The target is serine acetyltransferase from Enterobacterales.

Target sequence: MSVDELKQCLHREVIGHNKKPFSWGKAIHSAYKKPKKRFVFWWRLANFLYLSKSRYRQKLAKRINRNLFFKYNTEIELGTQIGAGLTIGHQAGIVISRRCKIGENFTVRQNTTIGLKSDNSNTLTIGNNVNIGANSCIISEHVVIGDNVTIGAGAFVNHDIPANSTYYSVNHSCIRPKE

Starting binder sequence: MTPYEKRFRKFLKRAKRFAKALKKGDFSESDLKELYEFFQDWDYFADYDDFDDFDFFDYFDFYD

The two are predicted to dock like this:
């Protein structure tokens, strides 16, 4: 991961003003003032350090990501490929596996798990402009989610979703008398 | 100068050093140690700075 790629992510996700030039000072200031920007700032930086071949940088990245988990109750595994434009709504209870490849303009919300069912070598693929509602689970060996997909809150996803789709789960409630 | 103000000035100095290291794209081991200290001090100032109406980043040459 290059410094220019890191700057593109931080420009869109932390600074948020595409017409203004990038500045490290503005990125740091925004992360200082806005807790939602702060998580993304430190995670992007930790992931950048982790993707280097330096064991020292990787150790520091792991320390940062552990503290992010303790402070925000959100774990995006280091090494996860996420395109620019990441948006996190209410950074609480989010878990994302490093075996995910996620495109640009991804939105994820609280209490959402994105991961693999086992330690197999398969990758979960999520396209561009995907929006995932709160309290959703994407847990499978072989899921491909296309571009421009909206996933409703409370969804369970274990199947491919074609591009330009809205996916939601239907609940079937049961009432059973106590004995 | 209060101990809080002295610690805050040190935090801003670390932020400036970190921004400078990022602009170069090359981090020494010493730079990485300072980065971790900066990350740790973040909690002390950011979470409690809501009581201060001043934008301290404007008073320190923090921008590029």
């Amino acid at each position: 991961m290059s410094v220019d790629e890191l700057k593109q992510c931080l420009h869109r996700e932390v600074i948020g003003h595409n017409k203004k030039p990038f500045s490290w000072g503005k990125a740091i200031h925004s992360a200082y003032k806005k807790p939602k920007k702060r998580f993304v700032f430190w995670w992007r930086l930790a992931n950048f350090l982790y993707l280097s071949k330096s064991r020292y940088r990787q150790k520091l990245a792991k320390r940062i990501n552990r503290n992010l988990f303790f402070k925000y109750n959100t774990e995006i595994e280091l090494g996860t490929q996420i395109g620019a434009g990441l948006t996190i709504g209410h950074q609480a209870g989010i878990v994302i596996s490093r075996r995910c490849k996620i495109g640009e303009n991804f939105t994820v919300r609280q209490n959402t798990t994105i991961g693999l069912k086992s330690d197999n070598s398969n990758t979960l693929t999520i396209g561009n402009n995907v929006n995932i509602g709160a309290n959703s689970c994407i847990i499978s060996e072989h899921v491909v989610i296309g571009d421009n997909v909206t996933i409703g809150a409370g969804a369970f996803v274990n199947h491919d979703i074609p591009a330009n789709s809205t996916y939601y789960s239907v609940n079937h409630s049961c009432i059973r008398p106590k004995e | 100068m209060t101990p809080y103000e002295k610690r805050f000035r040190k935090f801003l100095k670390r932020a400036k050093r970190f921004a400078k290291a990022l602009k170069k794209g090359d981090f020494s081991e010493s730079d990485l140690k300072e980065l971790y200290e900066f990350f740790q001090d973040w909690d002390y100032f950011a979470d409690y700075d809501d009581f201060d109406d001043f934008d301290f980043f404007d008073y320190f040459d923090f921008y590029d």

All structures and outcomes here are computed predictions of the interface, and none is a laboratory measurement.

## Design 1

What does E29K, a charge reversal in the binder's second helix, do?

Prediction: It scores level with the starting design, which remains the running best. Lys29 lies against the target's Tyr56 just as Glu29 does, so the sign of the charge seems unimportant here.

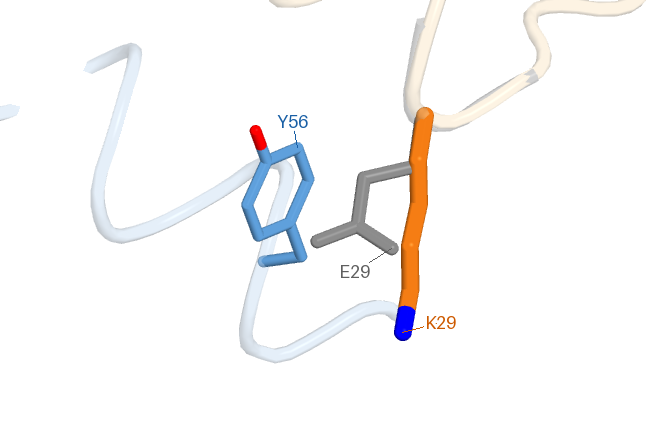
E29K beside the target's Tyr56, with the old side chain gray, the new one orange and target residues blue. Only one of the repeated predictions is pictured each time, with dashes for its possible hydrogen bonds; the text follows the consensus of the predictions, so the two can differ.

## Design 2

How does F62V, near the binder's C-terminus, fare?

Prediction: The design ties with the running best and is set aside. Phe62 touches the target's Gly25, while valine finds no lasting partner. That contact may be dispensable, or offset by new ones elsewhere, such as binder Phe27 with target Leu49.

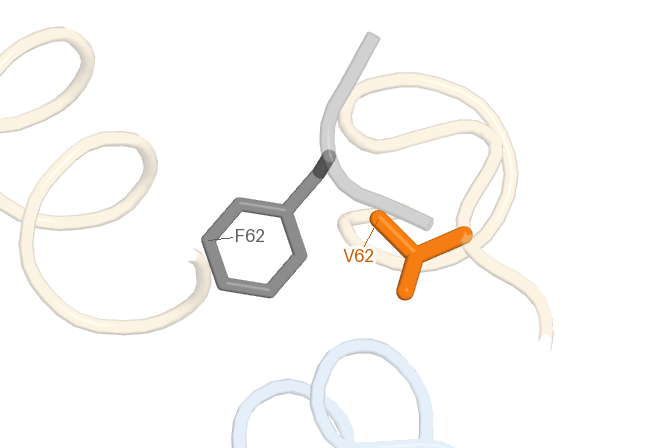
F62V, with the old binder overlaid on the new pose and no target residue near enough to draw.

## Design 3

What follows from F39I in the second helix?

Prediction: It scores above the running best and is carried forward. Phe39 meets the target's Trp42, Ile64, Asn67 and Leu68. Ile39 keeps Trp42 and Ile64, leaves the other two and adds Leu60. A compact, branched side chain may fit this hydrophobic patch more closely, though contacts also shift elsewhere.

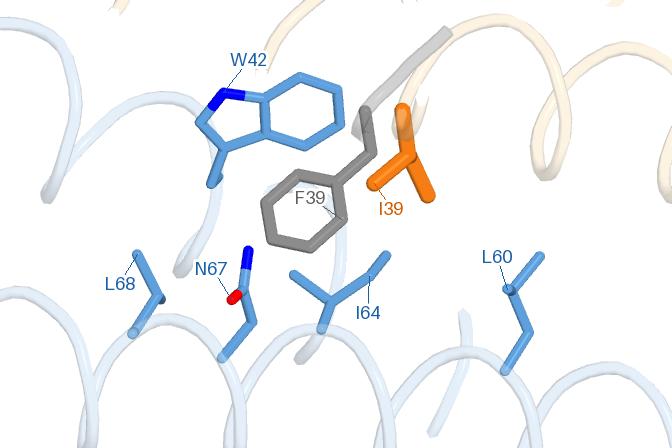
F39I among the target's Trp42, Leu60, Ile64, Asn67 and Leu68.

## Design 4

What happens when A46G removes a methyl group from the second helix?

Prediction: The result scores below the running best. Ala46 rests on the target's Tyr32, and its backbone hydrogen-bonds to the target's Arg38. Glycine only grazes them, and binder Phe8 and Asp49 also lose Tyr32. The methyl probably both fills a small space and steadies the helix.

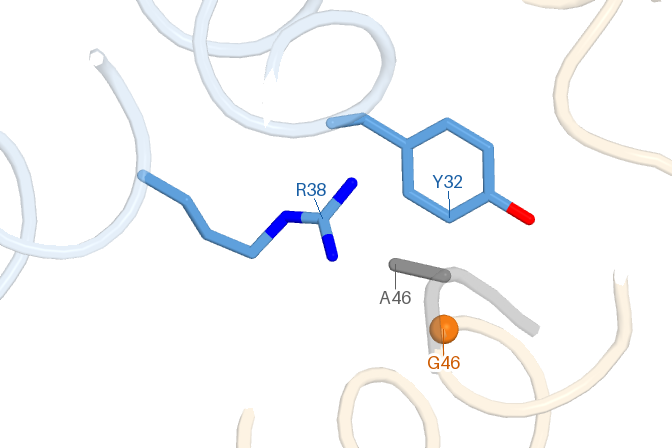
A46G with the target's Tyr32 and Arg38.

## Design 5

How does Y36K, aromatic to positively charged, compare?

Prediction: This one scores above the running best and replaces it. Tyr36 lies along the target's Arg63, and Lys36 does too, bringing two positive charges close together. That is normally unfavorable, so the contacts do not explain the gain.

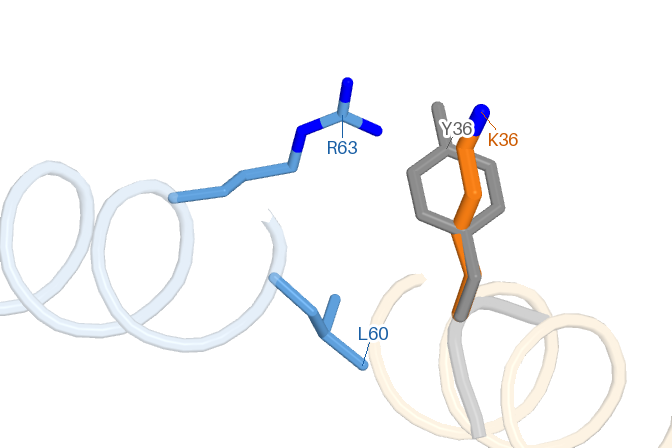
Y36K near the target's Leu60 and Arg63.

## Design 6

What does A46F, a much larger side chain, do?

Prediction: It scores far below the running best. Phe46 leans on the target's Arg38 instead of Tyr32. Binder Phe11 loses Tyr32 as well, and binder Asp47 loses its salt bridge to the target's Lys71. Together with the glycine result, this suggests a space about the size of alanine.

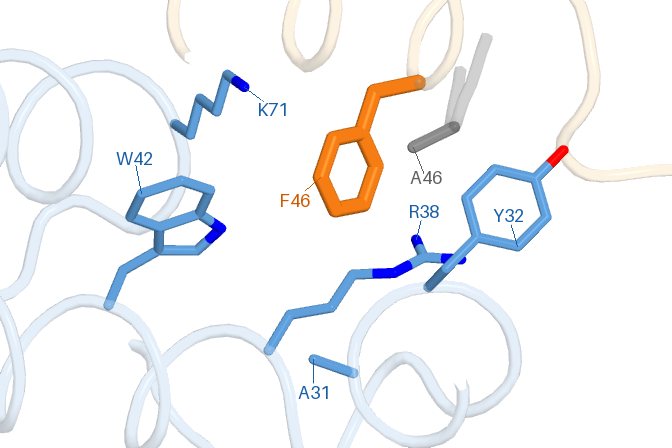
A46F amid the target's Tyr32, Arg38, Trp42 and Lys71.

## Design 7

How does the binder respond to W42S in its second helix?

Prediction: The design scores far below the running best. The binder's Trp42 spans the target's Ala31, Tyr32, Arg38 and Trp42, whereas the serine version cannot be placed reliably on the target. A small polar group presumably cannot replace that broad ring surface.

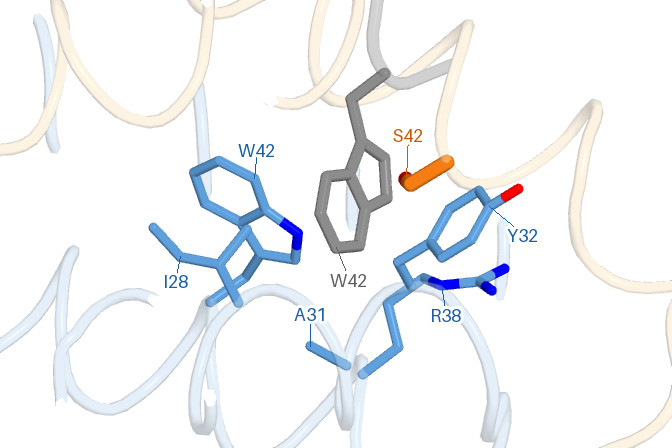
W42S with the target's Ile28, Ala31, Tyr32, Arg38 and Trp42.

## Design 8

What is the effect of F45Y, which adds a hydroxyl in the second helix?

Prediction: It scores below the running best. Both residues touch the target's Tyr32 and make a backbone hydrogen bond with it, leaving no change in contacts to account for the drop.

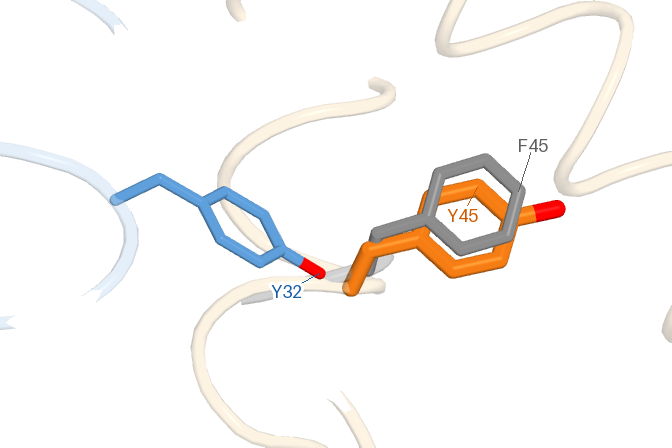
F45Y next to the target's Tyr32.

## Design 9

Where does E29Q, which removes a negative charge, land?

Prediction: It scores about even with the running best and is not kept. Gln29 gives up glutamate's contact with the target's Tyr56. With lysine also neutral in effect, this position appears to contribute little.

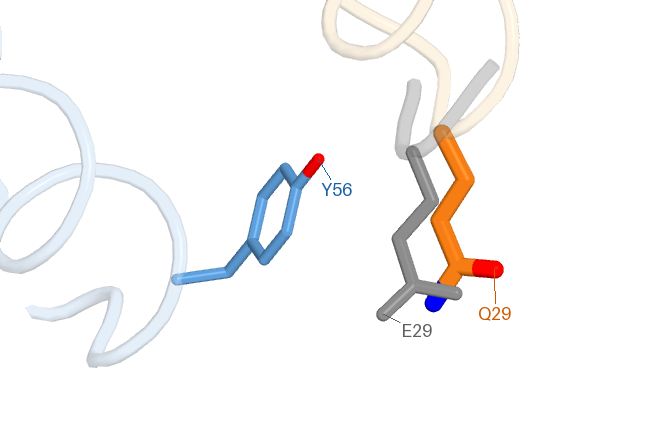
E29Q and the target's Tyr56.

## Design 10

What comes of Y63E in the binder's tail?

Prediction: The change scores below the running best. Tyr63 covers the target's Gly25, Lys26 and His29 and hydrogen-bonds to His29, but glutamate holds no consistent contact. Binder Asp55 also loses its hydrogen bond to His29, suggesting that the tyrosine helps hold this whole segment in place.

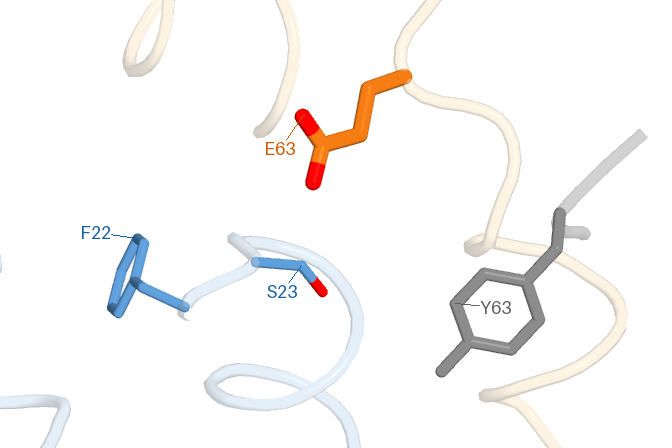
Y63E, with the old binder overlaid on the new pose and the target's Phe22 and Ser23 drawn.

## Design 11

How does F57M fare in the binder's third helix?

Prediction: It scores below the running best. Phe57 sits against the target's His29 and Tyr32, while methionine merely brushes Gly25, Lys26 and His29. A flat ring probably suits those two aromatic neighbors better than a flexible chain does.

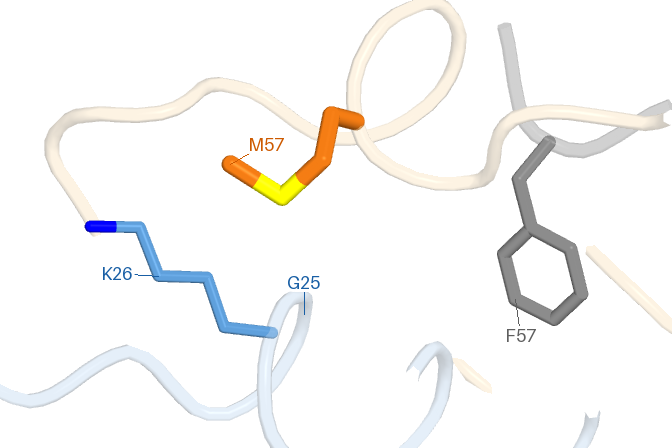
F57M, with the old binder overlaid on the new pose, near the target's Gly25 and Lys26.

## Design 12

What does F38D do in the second helix?

Prediction: This design scores far below the running best. Phe38 contacts the target's Trp42, and with aspartate the modelled binding arrangement becomes uncertain. Trading a ring for a charge in hydrophobic surroundings is likely costly, perhaps to the binder's own fold too.

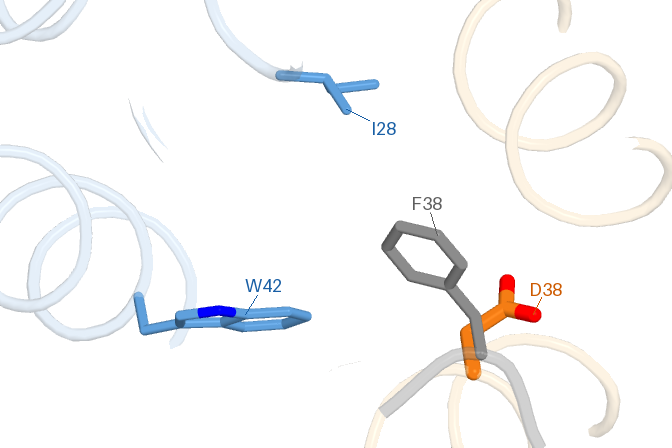
F38D with the target's Ile28 and Trp42.

## Design 13

How does W42M, from a double ring to a hydrophobic chain, compare?

Prediction: It scores below the running best. The binder's Met42 reaches the same target residues as tryptophan: Ala31, Tyr32, Arg38 and Trp42. However, binder Phe8 and Asp49 lose the target's Tyr32. The slimmer side chain may fill the site less fully and support its neighbors less well.

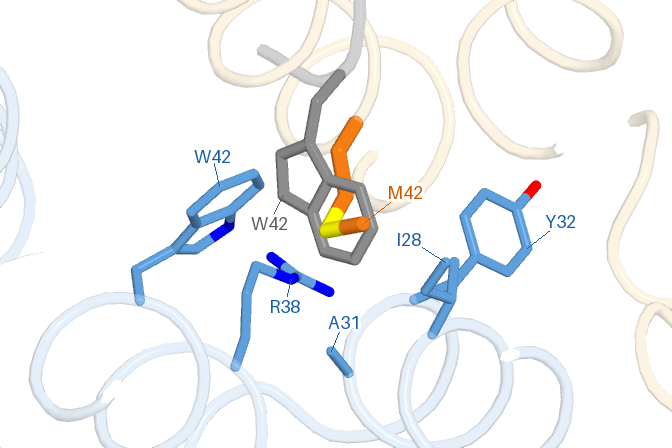
W42M among the target's Ile28, Ala31, Tyr32, Arg38 and Trp42.

## Design 14

What follows from A19G in the binder's first helix?

Prediction: The design scores far below the running best. Ala19 nestles against the target's Trp24, while glycine makes only glancing contact with Trp24 and Ile28. The lost methyl and glycine's tendency to loosen helices may both contribute.

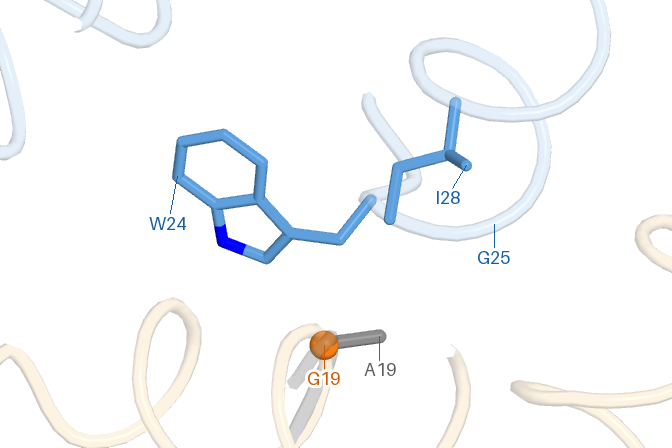
A19G beside the target's Trp24, Gly25 and Ile28.

## Design 15

What happens when F57K puts a charge in the third helix?

Prediction: It scores below the running best. Lysine keeps neither of phenylalanine's target partners, His29 and Tyr32, and binder Phe56 takes up contact with His29. As with methionine, the missing ring is the likely cause.

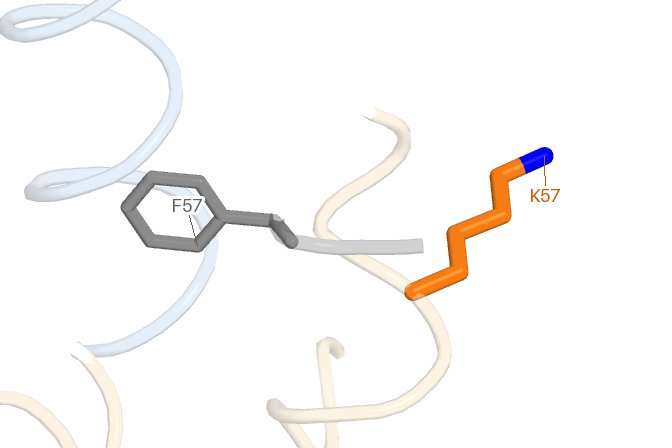
F57K, with the old binder overlaid on the new pose and no target residue within drawing range.

## Design 16

How does F18L fare in the first helix?

Prediction: It scores above the running best and takes its place. Phe18 touches the target's Ile28 and Leu45, and Leu18 keeps only Ile28. Meanwhile, binder Lys23, Lys36 and Asp43 gain contact with target Trp24, Leu60 and Lys71, respectively. The smaller residue may let the helices settle more closely onto the target.

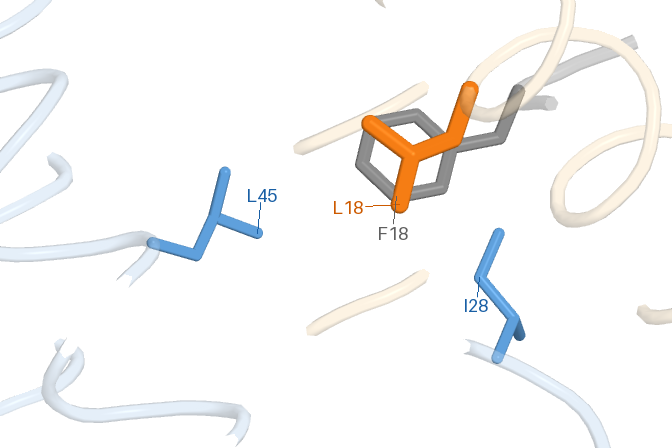
F18L with the target's Ile28 and Leu45.

## Design 17

What does W42M do now that the binder carries Leu18?

Prediction: It scores far below the running best. Methionine again keeps tryptophan's target partners, but binder Lys23 loses target Trp24, binder Lys36 loses target Leu60, and binder Asp43 loses its salt bridge to target Lys71. The fit gained with Leu18 seems to depend on tryptophan's bulk.

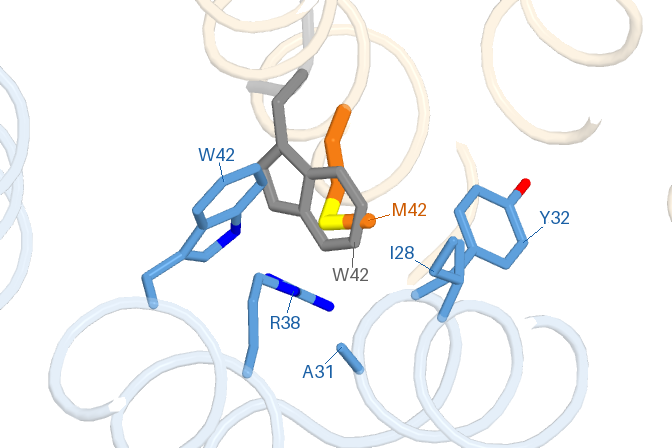
W42M with the target's Ile28, Ala31, Tyr32, Arg38 and Trp42.

## Design 18

What is the effect of L22F in the first helix?

Prediction: The change scores below the running best. Phe22 keeps leucine's contact with the target's Trp24 and adds Leu45. Yet binder Leu18 and Lys23 lose target Ile28 and Trp24, and binder Asp26 loses its salt bridge to target Arg57. The larger ring may push its neighbors away.

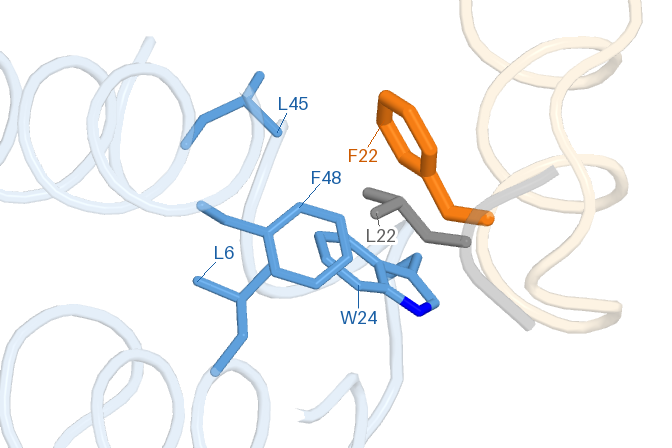
L22F among the target's Leu6, Trp24, Leu45 and Phe48.

## What the target wants

Design 16 is the overall best. It carries F39I, Y36K and F18L, scores far above the starting design and has a confidently predicted interface.

Final binder sequence: MTPYEKRFRKFLKRAKRLAKALKKGDFSESDLKELKEFIQDWDYFADYDDFDDFDFFDYFDFYD

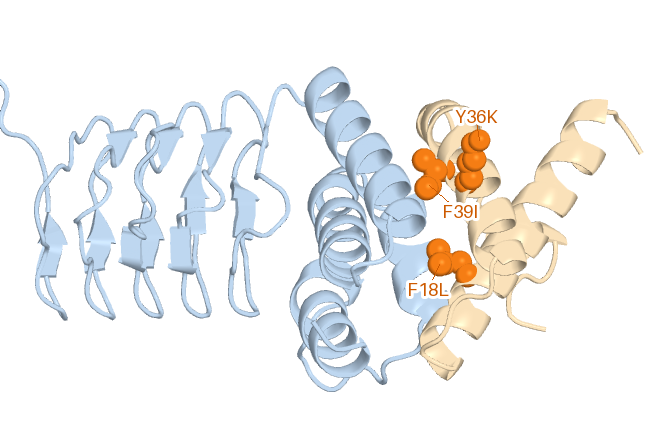
The final complex, with the target pale blue, the binder pale orange and side chains that differ from the start as orange spheres.

The predictions favor aromatic residues at the center of the interface: binder Trp42 across the target's Ala31, Tyr32, Arg38 and Trp42, with binder Phe38 also on the target's Trp42. Binder Phe45, Phe57 and Tyr63 extend this surface over the target's Tyr32 and His29.

Nearby, moderate size does better. The predictions favor binder Leu18 against target Ile28, Leu22 against Trp24, and Ile39 against Trp42 and Ile64, each in preference to phenylalanine. Binder positions 19 and 46 prefer alanine, facing the target's Trp24 and Tyr32.

Binder aspartates form salt bridges with the target's Arg38, Arg57 and Lys71, though none is tested directly. Lysine is preferred to tyrosine at binder position 36 for unclear reasons, and positions 29 and 62 tolerate the changes tried.

The predictions argue against glycine at binder positions 19 and 46, extra bulk at 22 and 46, tyrosine at 45, and removing the rings at 38, 42, 57 or 63.